# Nanobody recognition of a carboxypeptidase regulatory-like domain

Target, a carboxypeptidase regulatory-like domain-containing protein from Rhodospirillales: MKRFFVFALFVLMFAAHHNPVAAQITMSRPLYEPSTRFVEKDFKWSAKKGTGVISGLATLRSPGGYIQTADGEEVTLIAKNAYTDEIVSKTREDGFFDEYLNVKKNPKYDKYRITQMADKKGGFRFENLPAGKWYIVTRVIWYTRDQTSQMHVNGGLLWGEISLSDGQVRDDIKLNSIIHMTK

Starting nanobody, numbered sequentially rather than by an antibody scheme: EVQLQASGGGLVQAGGSLRLSCAASGSIDNIITMAWYRQSPGKERELVAKSYYGRPTYADSVKGRFTISNDAAKNTVDLQMNSLKPEDTAVYYCNAIKLLDSSESYVVSMVWGQGTQVTVSS

The predicted pose of the binder on its target:
Amino acid sequence: MKRFFVFALFVLMFAAHHNPVAAQITMSRPLYEPSTRFVEKDFKWSAKKGTGVISGLATLRSPGGYIQTADGEEVTLIAKNAYTDEIVSKTREDGFFDEYLNVKKNPKYDKYRITQMADKKGGFRFENLPAGKWYIVTRVIWYTRDQTSQMHVNGGLLWGEISLSDGQVRDDIKLNSIIHMTK
Amino acid sequence: EVQLQASGGGLVQAGGSLRLSCAASGSIDNIITMAWYRQSPGKERELVAKSYYGRPTYADSVKGRFTISNDAAKNTVDLQMNSLKPEDTAVYYCNAIKLLDSSESYVVSMVWGQGTQVTVSS
Repeated sequence: MKRFFVFALFVLMFAAHHNPVAAQITMSRPLYEPSTRFVEKDFKWSAKKGTGVISGLATLRSPGGYIQTADGEEVTLIAKNAYTDEIVSKTREDGFFDEYLNVKKNPKYDKYRITQMADKKGGFRFENLPAGKWYIVTRVIWYTRDQTSQMHVNGGLLWGEISLSDGQVRDDIKLNSIIHMTK
Repeated sequence: EVQLQASGGGLVQAGGSLRLSCAASGSIDNIITMAWYRQSPGKERELVAKSYYGRPTYADSVKGRFTISNDAAKNTVDLQMNSLKPEDTAVYYCNAIKLLDSSESYVVSMVWGQGTQVTVSS
């Protein structure tokens, strides 16, 4: 009974969160090749095992006052370094809400991306992290219809920089402002 | 709400030119981005040109050939397409991104215009 109810509730929330036809438009951006050289040494520290934790919530408040969450969206950690600094800067400039720069695929870069799916409340948790400076990126997205039945895609990219000490537990992270503008 | 209307598509020979226009109407305050995307059959919709706070950026495949321009008085964004190639054949869509004020943060809203067909014959 309890497990079936949780499963049924999850299905209903997923169906209610289901993207309308307009949200099924798949977009691509041109491949972006950073001018900063990729230096794997600047990432290797982030692949080590540690005891640090980064945890928190990713949410936005809609103009109507409702809390929207990053439910079903990837939350990504990546090492902060000169290469990722350029990517973040360009994303803040050009990436808006449902995309970030389509960086030219590099197997070594993708190796260092650490991802988790946000839960229904927009919660995320990363464990076993080494000390260092991290970028965290996700998005919050929701859909509305106007009087002409035209779908609007709403939300934005959420971004953070986190300095993690050895063994530190950061369980108070709040991603609640879009990367391009904050209040 | 913002309404978008795209126009200016058509048939043109390779090497020719076309000018697309996207007019915004309705609640046009705080539009921060207007852009052109294109989509060929069986492919994803791809960014062609973007005007972010009036600053243009372009896909590599169109740099030097296409120019995006913004007319704030008319609330239009145009795409001048020169030196057209058969691979530029696609349905072209404009979109706009509007900044909405929320109590704790800003959020964005994206709206798409109707497509306009561009066909470049060899």

All structures and binding changes described here came from computer prediction, not measurement.

## CDR3 and its neighbors

The first variant, p.Ile97Leu/p.Ser102Gln/p.Ser103Asp/p.Glu104Tyr, altered CDR3. Ile97 had rested against target Phe96, Ser102 had hydrogen-bonded to the target backbone at Arg61 and Ser62, and Ser103 and Glu104 had engaged Arg61 by a hydrogen bond and a salt bridge. It ranked far lower than the starting design. Leu97 and Gln102 still met the target, but those polar bonds disappeared, as did binder Asp101's salt bridge to target Lys183, probably without adequate compensation.

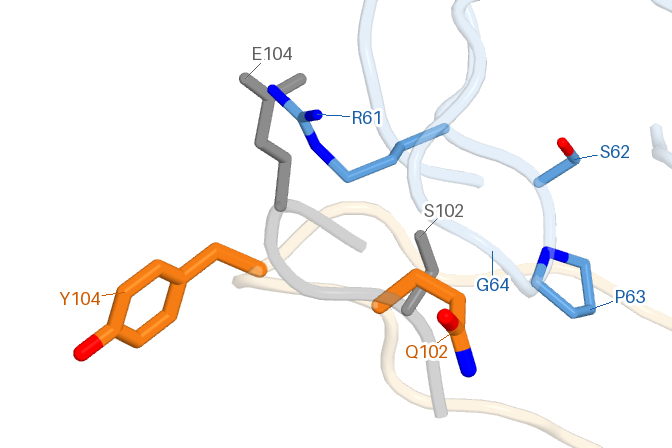
Mutations p.Ser102Gln/p.Glu104Tyr near target Arg61, Ser62 and Pro63, with old side chains gray, new ones orange and target residues blue. The close-ups each come from a single predicted structure, whose polar contacts are dashed; the text follows the consensus of the predictions, so the two can differ.

In p.Pro56Ala/p.Thr57Ser/p.Tyr106Phe/p.Met110His, the two CDR2 residues had lacked steady contacts, while Tyr106 had lain along target residues 181–183 and Met110 against target Phe97. Predicted affinity was far lower, and no reliable complex emerged. Polar histidine may have suited Phe97 poorly, although its effect was not isolated.

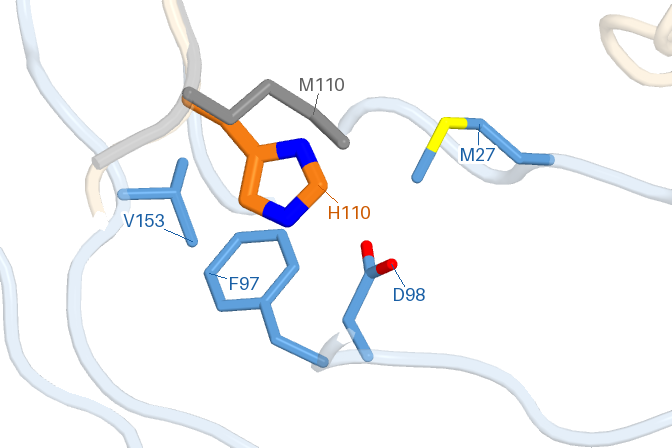
Mutation p.Met110His, overlaid on the parent's pose, near target Phe97 and Val153.

Variant p.Tyr53Asp/p.Ser103Gly/p.Val107Thr replaced a CDR2 tyrosine grazing target Met181, the serine bonded to target Arg61, and a valine nestled against target Leu60, Trp142 and Gly155. It was predicted to bind worse. Asp53 and Gly103 made no steady contacts. Thr107 kept valine's neighbors, but placing a hydroxyl in these nonpolar surroundings may have carried a cost.

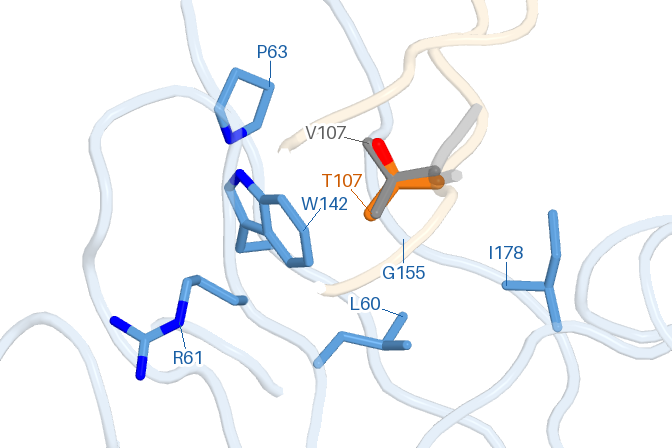
Mutation p.Val107Thr among target Leu60, Trp142 and Gly155.

Next, p.Asp101Thr/p.Ser102His/p.Ser109Tyr changed Asp101, which had paired with target Lys183, and two hydrogen-bonding serines, of which Ser109 had reached target His152 and Asn154. The combination was computed to be highly unfavorable, leaving the binding mode uncertain. Rings might not have fitted where the small serines had sat.

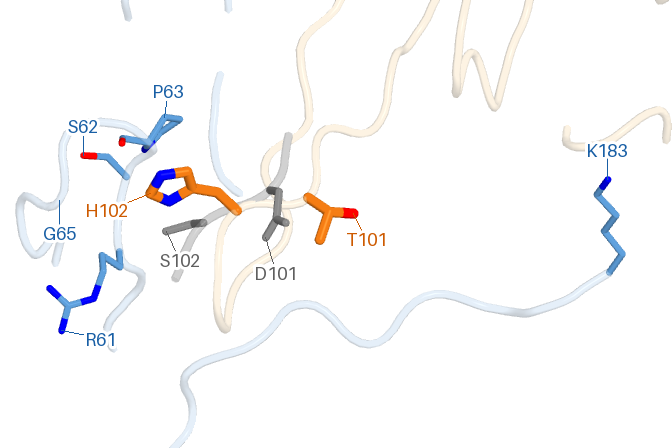
Mutations p.Asp101Thr/p.Ser102His near target Arg61, Ser62, Pro63 and Lys183.

Variant p.Thr57Tyr/p.Ala59Ile/p.Met110Ser enlarged two CDR2 residues without steady contacts and shortened the methionine beside target Phe97. It ranked far lower and could not be placed reliably. Serine would have covered little of the aromatic ring, though the CDR2 mutations may also have mattered.

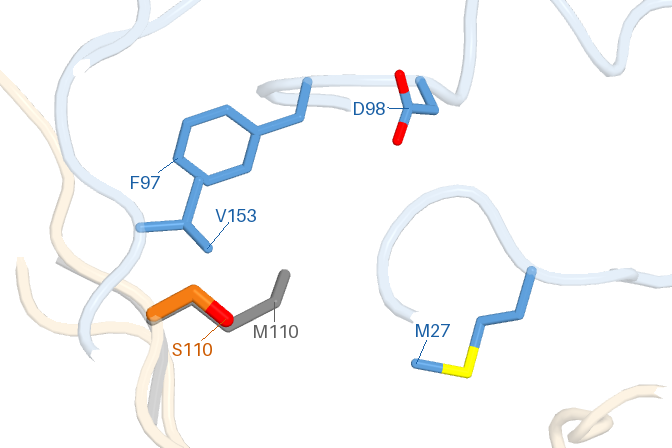
Mutation p.Met110Ser near target Phe97 and Val153.

In p.Tyr52Arg/p.Ser109Tyr, CDR2's Tyr52 had only brushed target Arg92, Glu93 and His180, whereas Ser109 had bonded to target His152 and Asn154. Predicted binding was much worse, with no dependable orientation. The recurrence of Tyr109 suggested that this polar site tolerated bulk poorly, without excluding a penalty from Arg52.

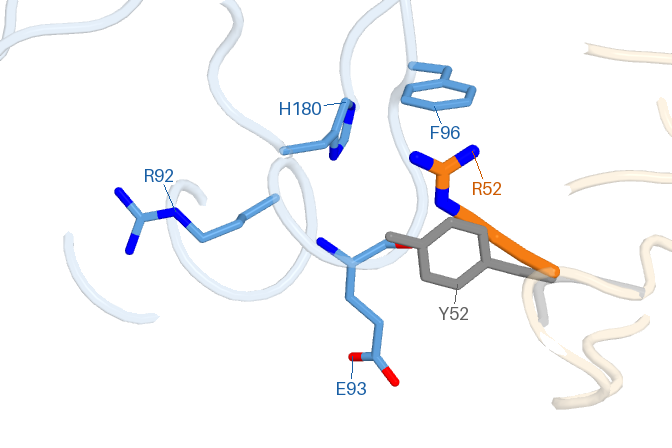
Mutation p.Tyr52Arg, overlaid on the parent's pose, near target Arg92, Glu93 and His180.

Variant p.Lys50Glu/p.Val107Asn removed a CDR2 lysine bonded to the backbone of target Asp94 and the valine against target Leu60 and Trp142. The pair was predicted to be very harmful, and the complex was left undefined. Glutamate could not donate lysine's hydrogen bond, and asparagine, like threonine earlier, probably suited the hydrophobic patch poorly.

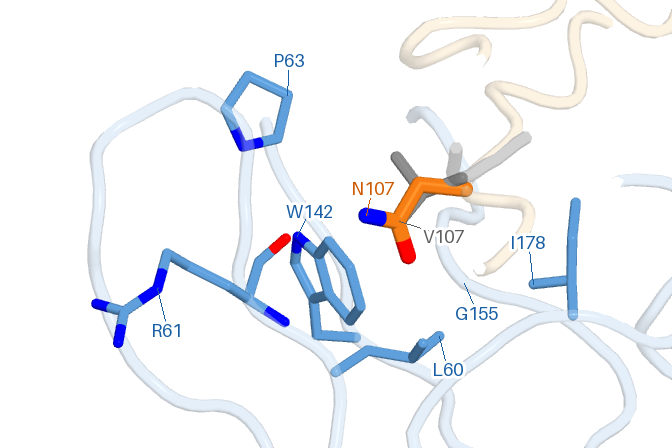
Mutation p.Val107Asn, overlaid on the parent's pose, near target Leu60, Trp142 and Gly155.

In p.Met34Arg/p.Ser102Val/p.Ser105Gln/p.Met110Leu, CDR1's Met34 had lacked steady contacts. The serines had bonded to the target backbone, Ser102 at Arg61 and Ser62 and Ser105 at Ile178, while Met110 had touched target Phe97. This variant ranked higher and became the parent.

Arg34 found no partner, but Val102 settled against target Arg61, Ser62 and Pro63, and Gln105 against Asn176. Leu110 preserved the Phe97 contact and a backbone bond to target Val153. Binder Tyr52 reached target Phe96, and binder Tyr106 gained backbone bonds to target Ser177 and Ile178. The new packing and backbone pairing apparently outweighed the lost salt bridges of binder Asp101 and Glu104.

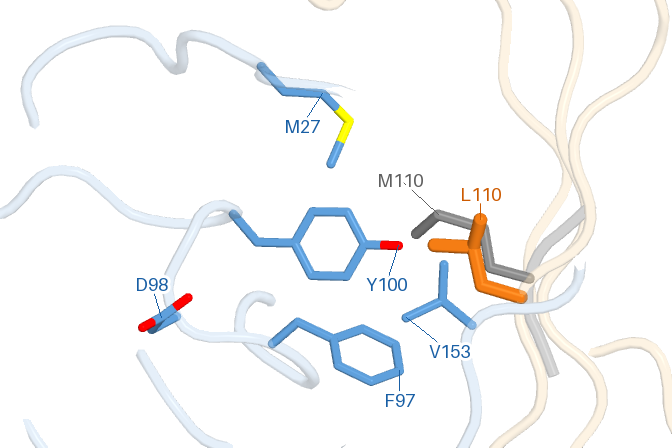
Mutation p.Met110Leu near target Phe97 and Val153.

## Around target Phe96 and the C-terminal segment

Variant p.Ile32Tyr/p.Tyr52Ala changed CDR1 and CDR2 residues that had both touched target Phe96. Tyr52 had also contacted target Glu93 and bonded to the Met181 backbone. Predicted affinity was lower. Neither replacement held a steady contact, and binder Ile97 also left Phe96, suggesting that the hydrophobic cluster around this ring mattered.

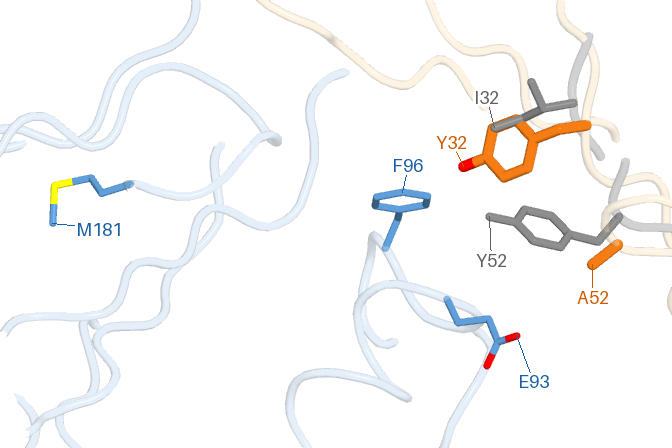
Mutations p.Ile32Tyr/p.Tyr52Ala near target Glu93, Phe96 and Met181.

In p.Ile32Asp/p.Tyr106Gly, the isoleucine beside target Phe96 changed along with a tyrosine lying against target Ile178 and His180. The variant ranked lower. Asp32 disengaged, Gly106 only skimmed the target, and binder Tyr52 lost Phe96. Binder Gln105 took over a backbone bond to target Ile178, which apparently did not make up for the lost nonpolar surface.

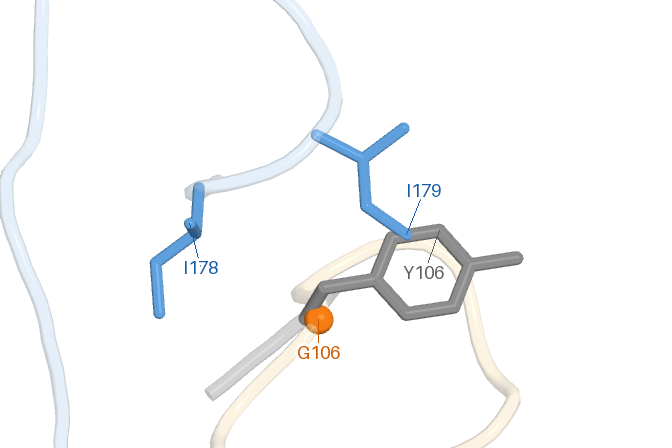
Mutation p.Tyr106Gly near target Ile178 and Ile179, with the parent overlaid on the variant's pose.

Variant p.Tyr53Asp/p.Gln105Ser/p.Tyr106Phe/p.Leu110His altered residues that had respectively grazed target His180 and Met181, touched Asn176, lain against Ile178 and His180, and covered Phe97. It was computed to be unfavorable. Asp53 made no steady contact, Ser105 bonded to the target's Asn176 backbone, and Phe106 kept its backbone bonds. His110 traded target Phe97 for Asp98, so polar bonding may have been a poor substitute for hydrophobic contact there.

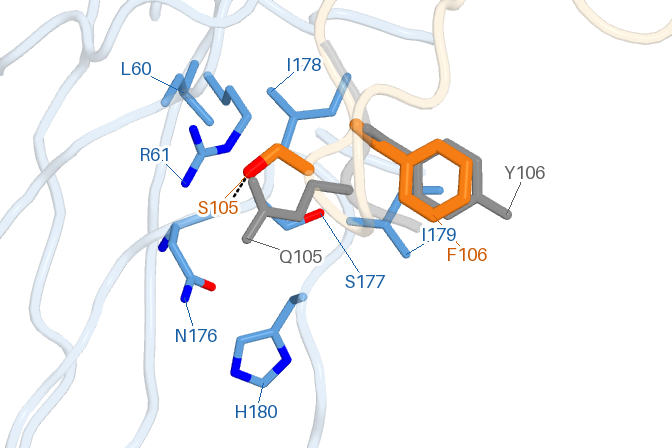
Mutations p.Gln105Ser/p.Tyr106Phe beside target residues Asn176 to His180.

## The target's 152–155 stretch and Lys183

In p.Leu99Glu/p.Tyr106Asp/p.Ser109Pro, Leu99 had touched target His180, Tyr106 had met Ile178 and His180, and Ser109 had bonded to His152 and Asn154. The variant was predicted to bind far worse and gave no credible arrangement. Two charges replaced packing side chains, while proline lacked serine's hydroxyl and may have distorted the backbone pairing on either side.

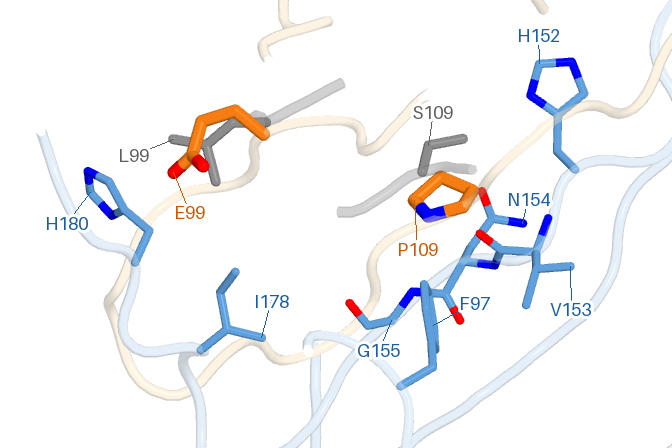
Mutations p.Leu99Glu/p.Ser109Pro, overlaid on the parent's pose, near target His152, Asn154 and His180.

Variant p.Thr57Ser/p.Ser109Asn combined a CDR2 position lacking steady contacts with the serine bonded to target His152 and Asn154. Predicted affinity was higher, and both mutations were carried forward. Asn109 kept both partners, consistent with a preference for compact hydrogen-bonding groups, while Ser57 stayed clear of the target. Binder Leu47 gained target Phe96 as Ile32 and Tyr52 lost it, and binder Ile97 reached target Phe97. These exchanges did not clearly explain the gain.

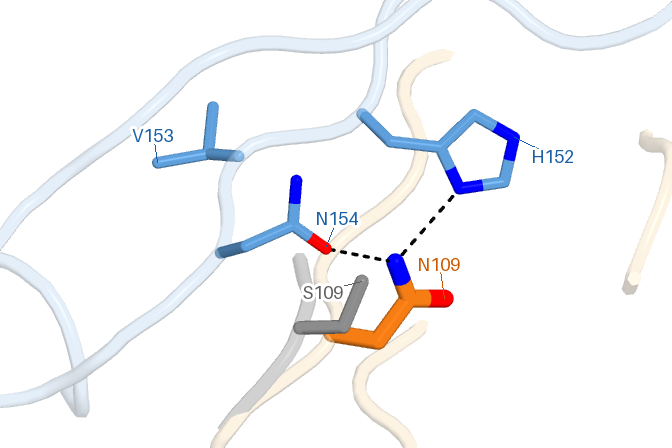
Mutation p.Ser109Asn beside target His152, Val153 and Asn154.

In p.Ile28Thr/p.Arg55Asp/p.Tyr106Ile, neither CDR1's Ile28 nor CDR2's Arg55 had held a steady contact, while Tyr106 had rested on target Ile178 and Met181. The set was predicted to be helpful and formed the next parent.

Asp55 made a salt bridge to target Lys183, Ile106 retained target Ile178, and Thr28 remained unengaged. Binder Ile32 met target Phe96 and His180, and binder Tyr52 bonded to the target's Glu93 backbone. Reversing the charge near Lys183 plausibly helped, although it was not tested alone. Position 106 evidently did not require an aromatic ring.

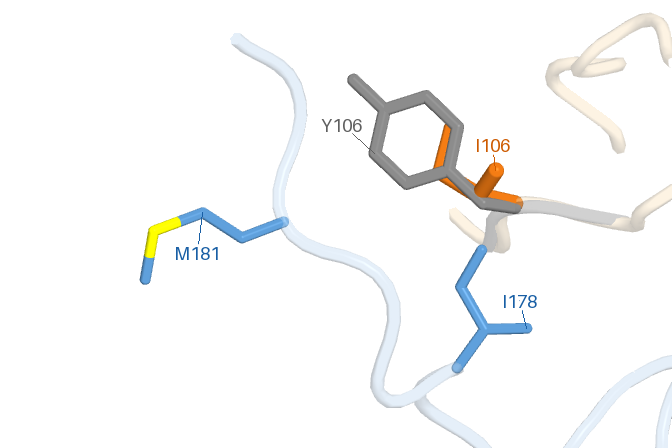
Mutation p.Tyr106Ile near target Ile178 and Met181.

## The target's 93–99 region and His180

Variant p.Leu100Ile/p.Leu110Lys replaced one leucine that had brushed target Pro63 and another against target Phe97. It ranked lower. Ile100 remained peripheral, while Lys110 left Phe97 for salt bridges with target Asp98 and Glu99, and binder Ile32 lost target Phe96 and His180. As with His110, new polar partners seemed not to repay the lost hydrophobic contact.

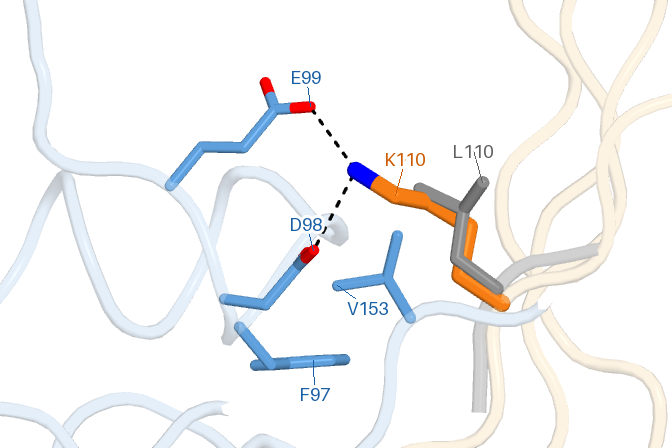
Mutation p.Leu110Lys near target Phe97, Asp98 and Glu99.

In p.Tyr52Arg/p.Asp55Tyr, Tyr52 had by then spanned target Glu93, Asp94, Phe96, His180 and Lys183, and Asp55 had paired with Lys183. Binding was predicted to weaken. Arg52 only grazed Asp94, despite their complementary charges, and Tyr55 found no steady partner. Losing both the broad aromatic contact and the salt bridge was the likely cause.

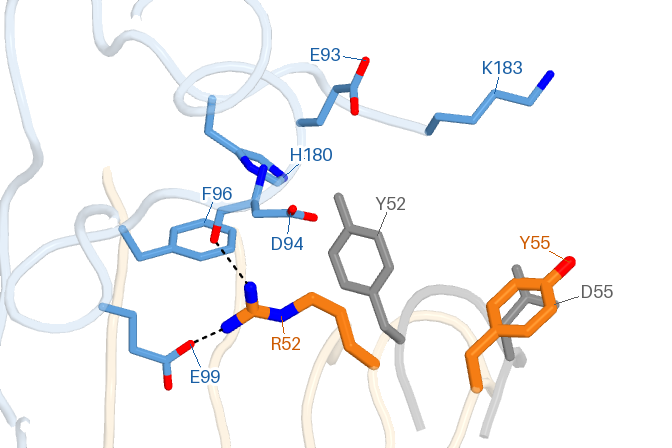
Mutations p.Tyr52Arg/p.Asp55Tyr near target Glu93, Asp94, Phe96, His180 and Lys183.

Variant p.Tyr53Trp/p.Ile97Gln/p.Leu99His/p.Leu110Met changed Tyr53, which had hydrogen-bonded to target His180 and touched Lys183, and three aliphatic residues that had met target Phe96, His180 and Phe97, respectively. It was computed to be strongly unfavorable, with no trustworthy placement. Methionine had served at 110 in the starting design, so the more polar Gln97 and His99 or the bulkier Trp53 were likelier causes.

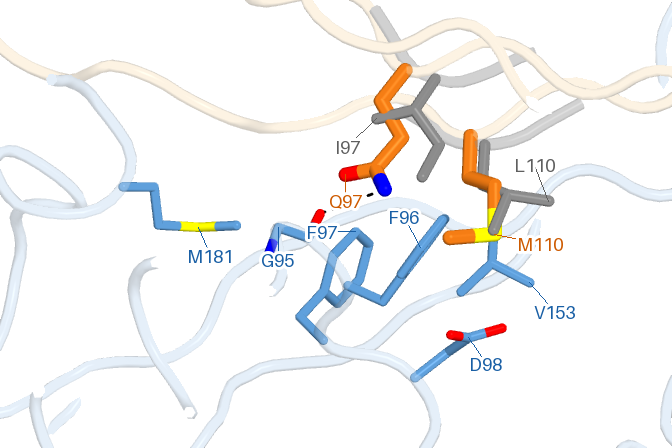
Mutations p.Ile97Gln/p.Leu110Met near target Phe96, Phe97 and Val153.

In p.Tyr53Gly/p.Val102Thr/p.Val108Leu, Tyr53 had engaged target His180 and Lys183, and Val102 had touched target Arg61 and Pro63. Val108 had fitted against target Phe96, Phe97 and Gly155, sharing a backbone bond with the glycine. The variant ranked far lower. The nanobody adopted a different orientation, with Leu108 against target Phe5, Ala8 and Leu9. Leucine may have been too large for valine's site, but the other mutations could equally have caused the move.

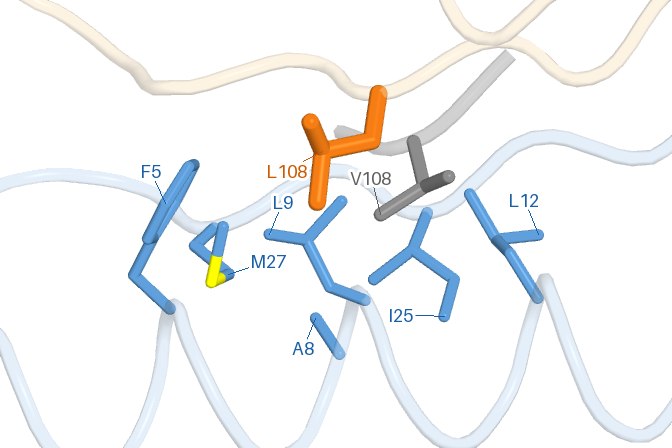
Mutation p.Val108Leu near target Phe5, Ala8, Leu9 and Ile25, with the parent overlaid on the variant's pose.

## The complete interface

The best design combined p.Met34Arg/p.Ser102Val/p.Ser105Gln/p.Met110Leu, p.Thr57Ser/p.Ser109Asn and p.Ile28Thr/p.Arg55Asp/p.Tyr106Ile. It ranked far higher than the starting nanobody, and its interface was predicted with confidence.

Final sequence: EVQLQASGGGLVQAGGSLRLSCAASGSTDNIITRAWYRQSPGKERELVAKSYYGDPSYADSVKGRFTISNDAAKNTVDLQMNSLKPEDTAVYYCNAIKLLDVSEQIVVNLVWGQGTQVTVSS

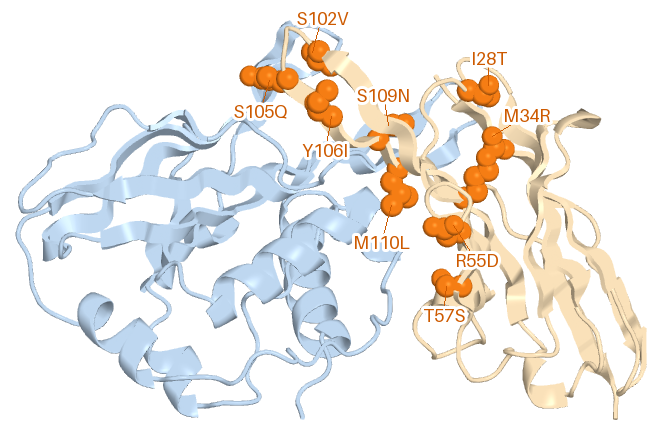
The final complex, with the target pale blue, the binder pale orange and side chains that differ from the start as orange spheres.

The predictions favored a CDR3 that paired its backbone with target Met151, Val153 and Gly155, through binder Val108, Leu110 and the adjoining framework residue Trp112. Along this stretch, they favored valine at 107 against target Trp142, valine at 108 against Phe96 and Phe97, a compact polar residue such as asparagine at 109 for His152 and Asn154, and leucine or methionine at 110 for Phe97.

Around that core, the preferred design placed aliphatic residues at binder positions 32 and 97 against target Phe96, at 99 against His180, at 102 against Arg61 and Pro63, and at 106 against Ile178. CDR2 supplied tyrosines at 52 and 53 near target His180 and an aspartate at 55 for Lys183. Framework Tyr37, Glu44 and Arg45 held target residues 25–28 but were never varied.

Because mutations always came in groups, individual preferences remained inferences. The predictions nevertheless argued against polar side chains at binder positions 107 and 110, tyrosine or proline at 109, and removal of the CDR2 tyrosines. They also discouraged giving up hydrophobic contact with target Phe96 and Phe97, even in exchange for salt bridges.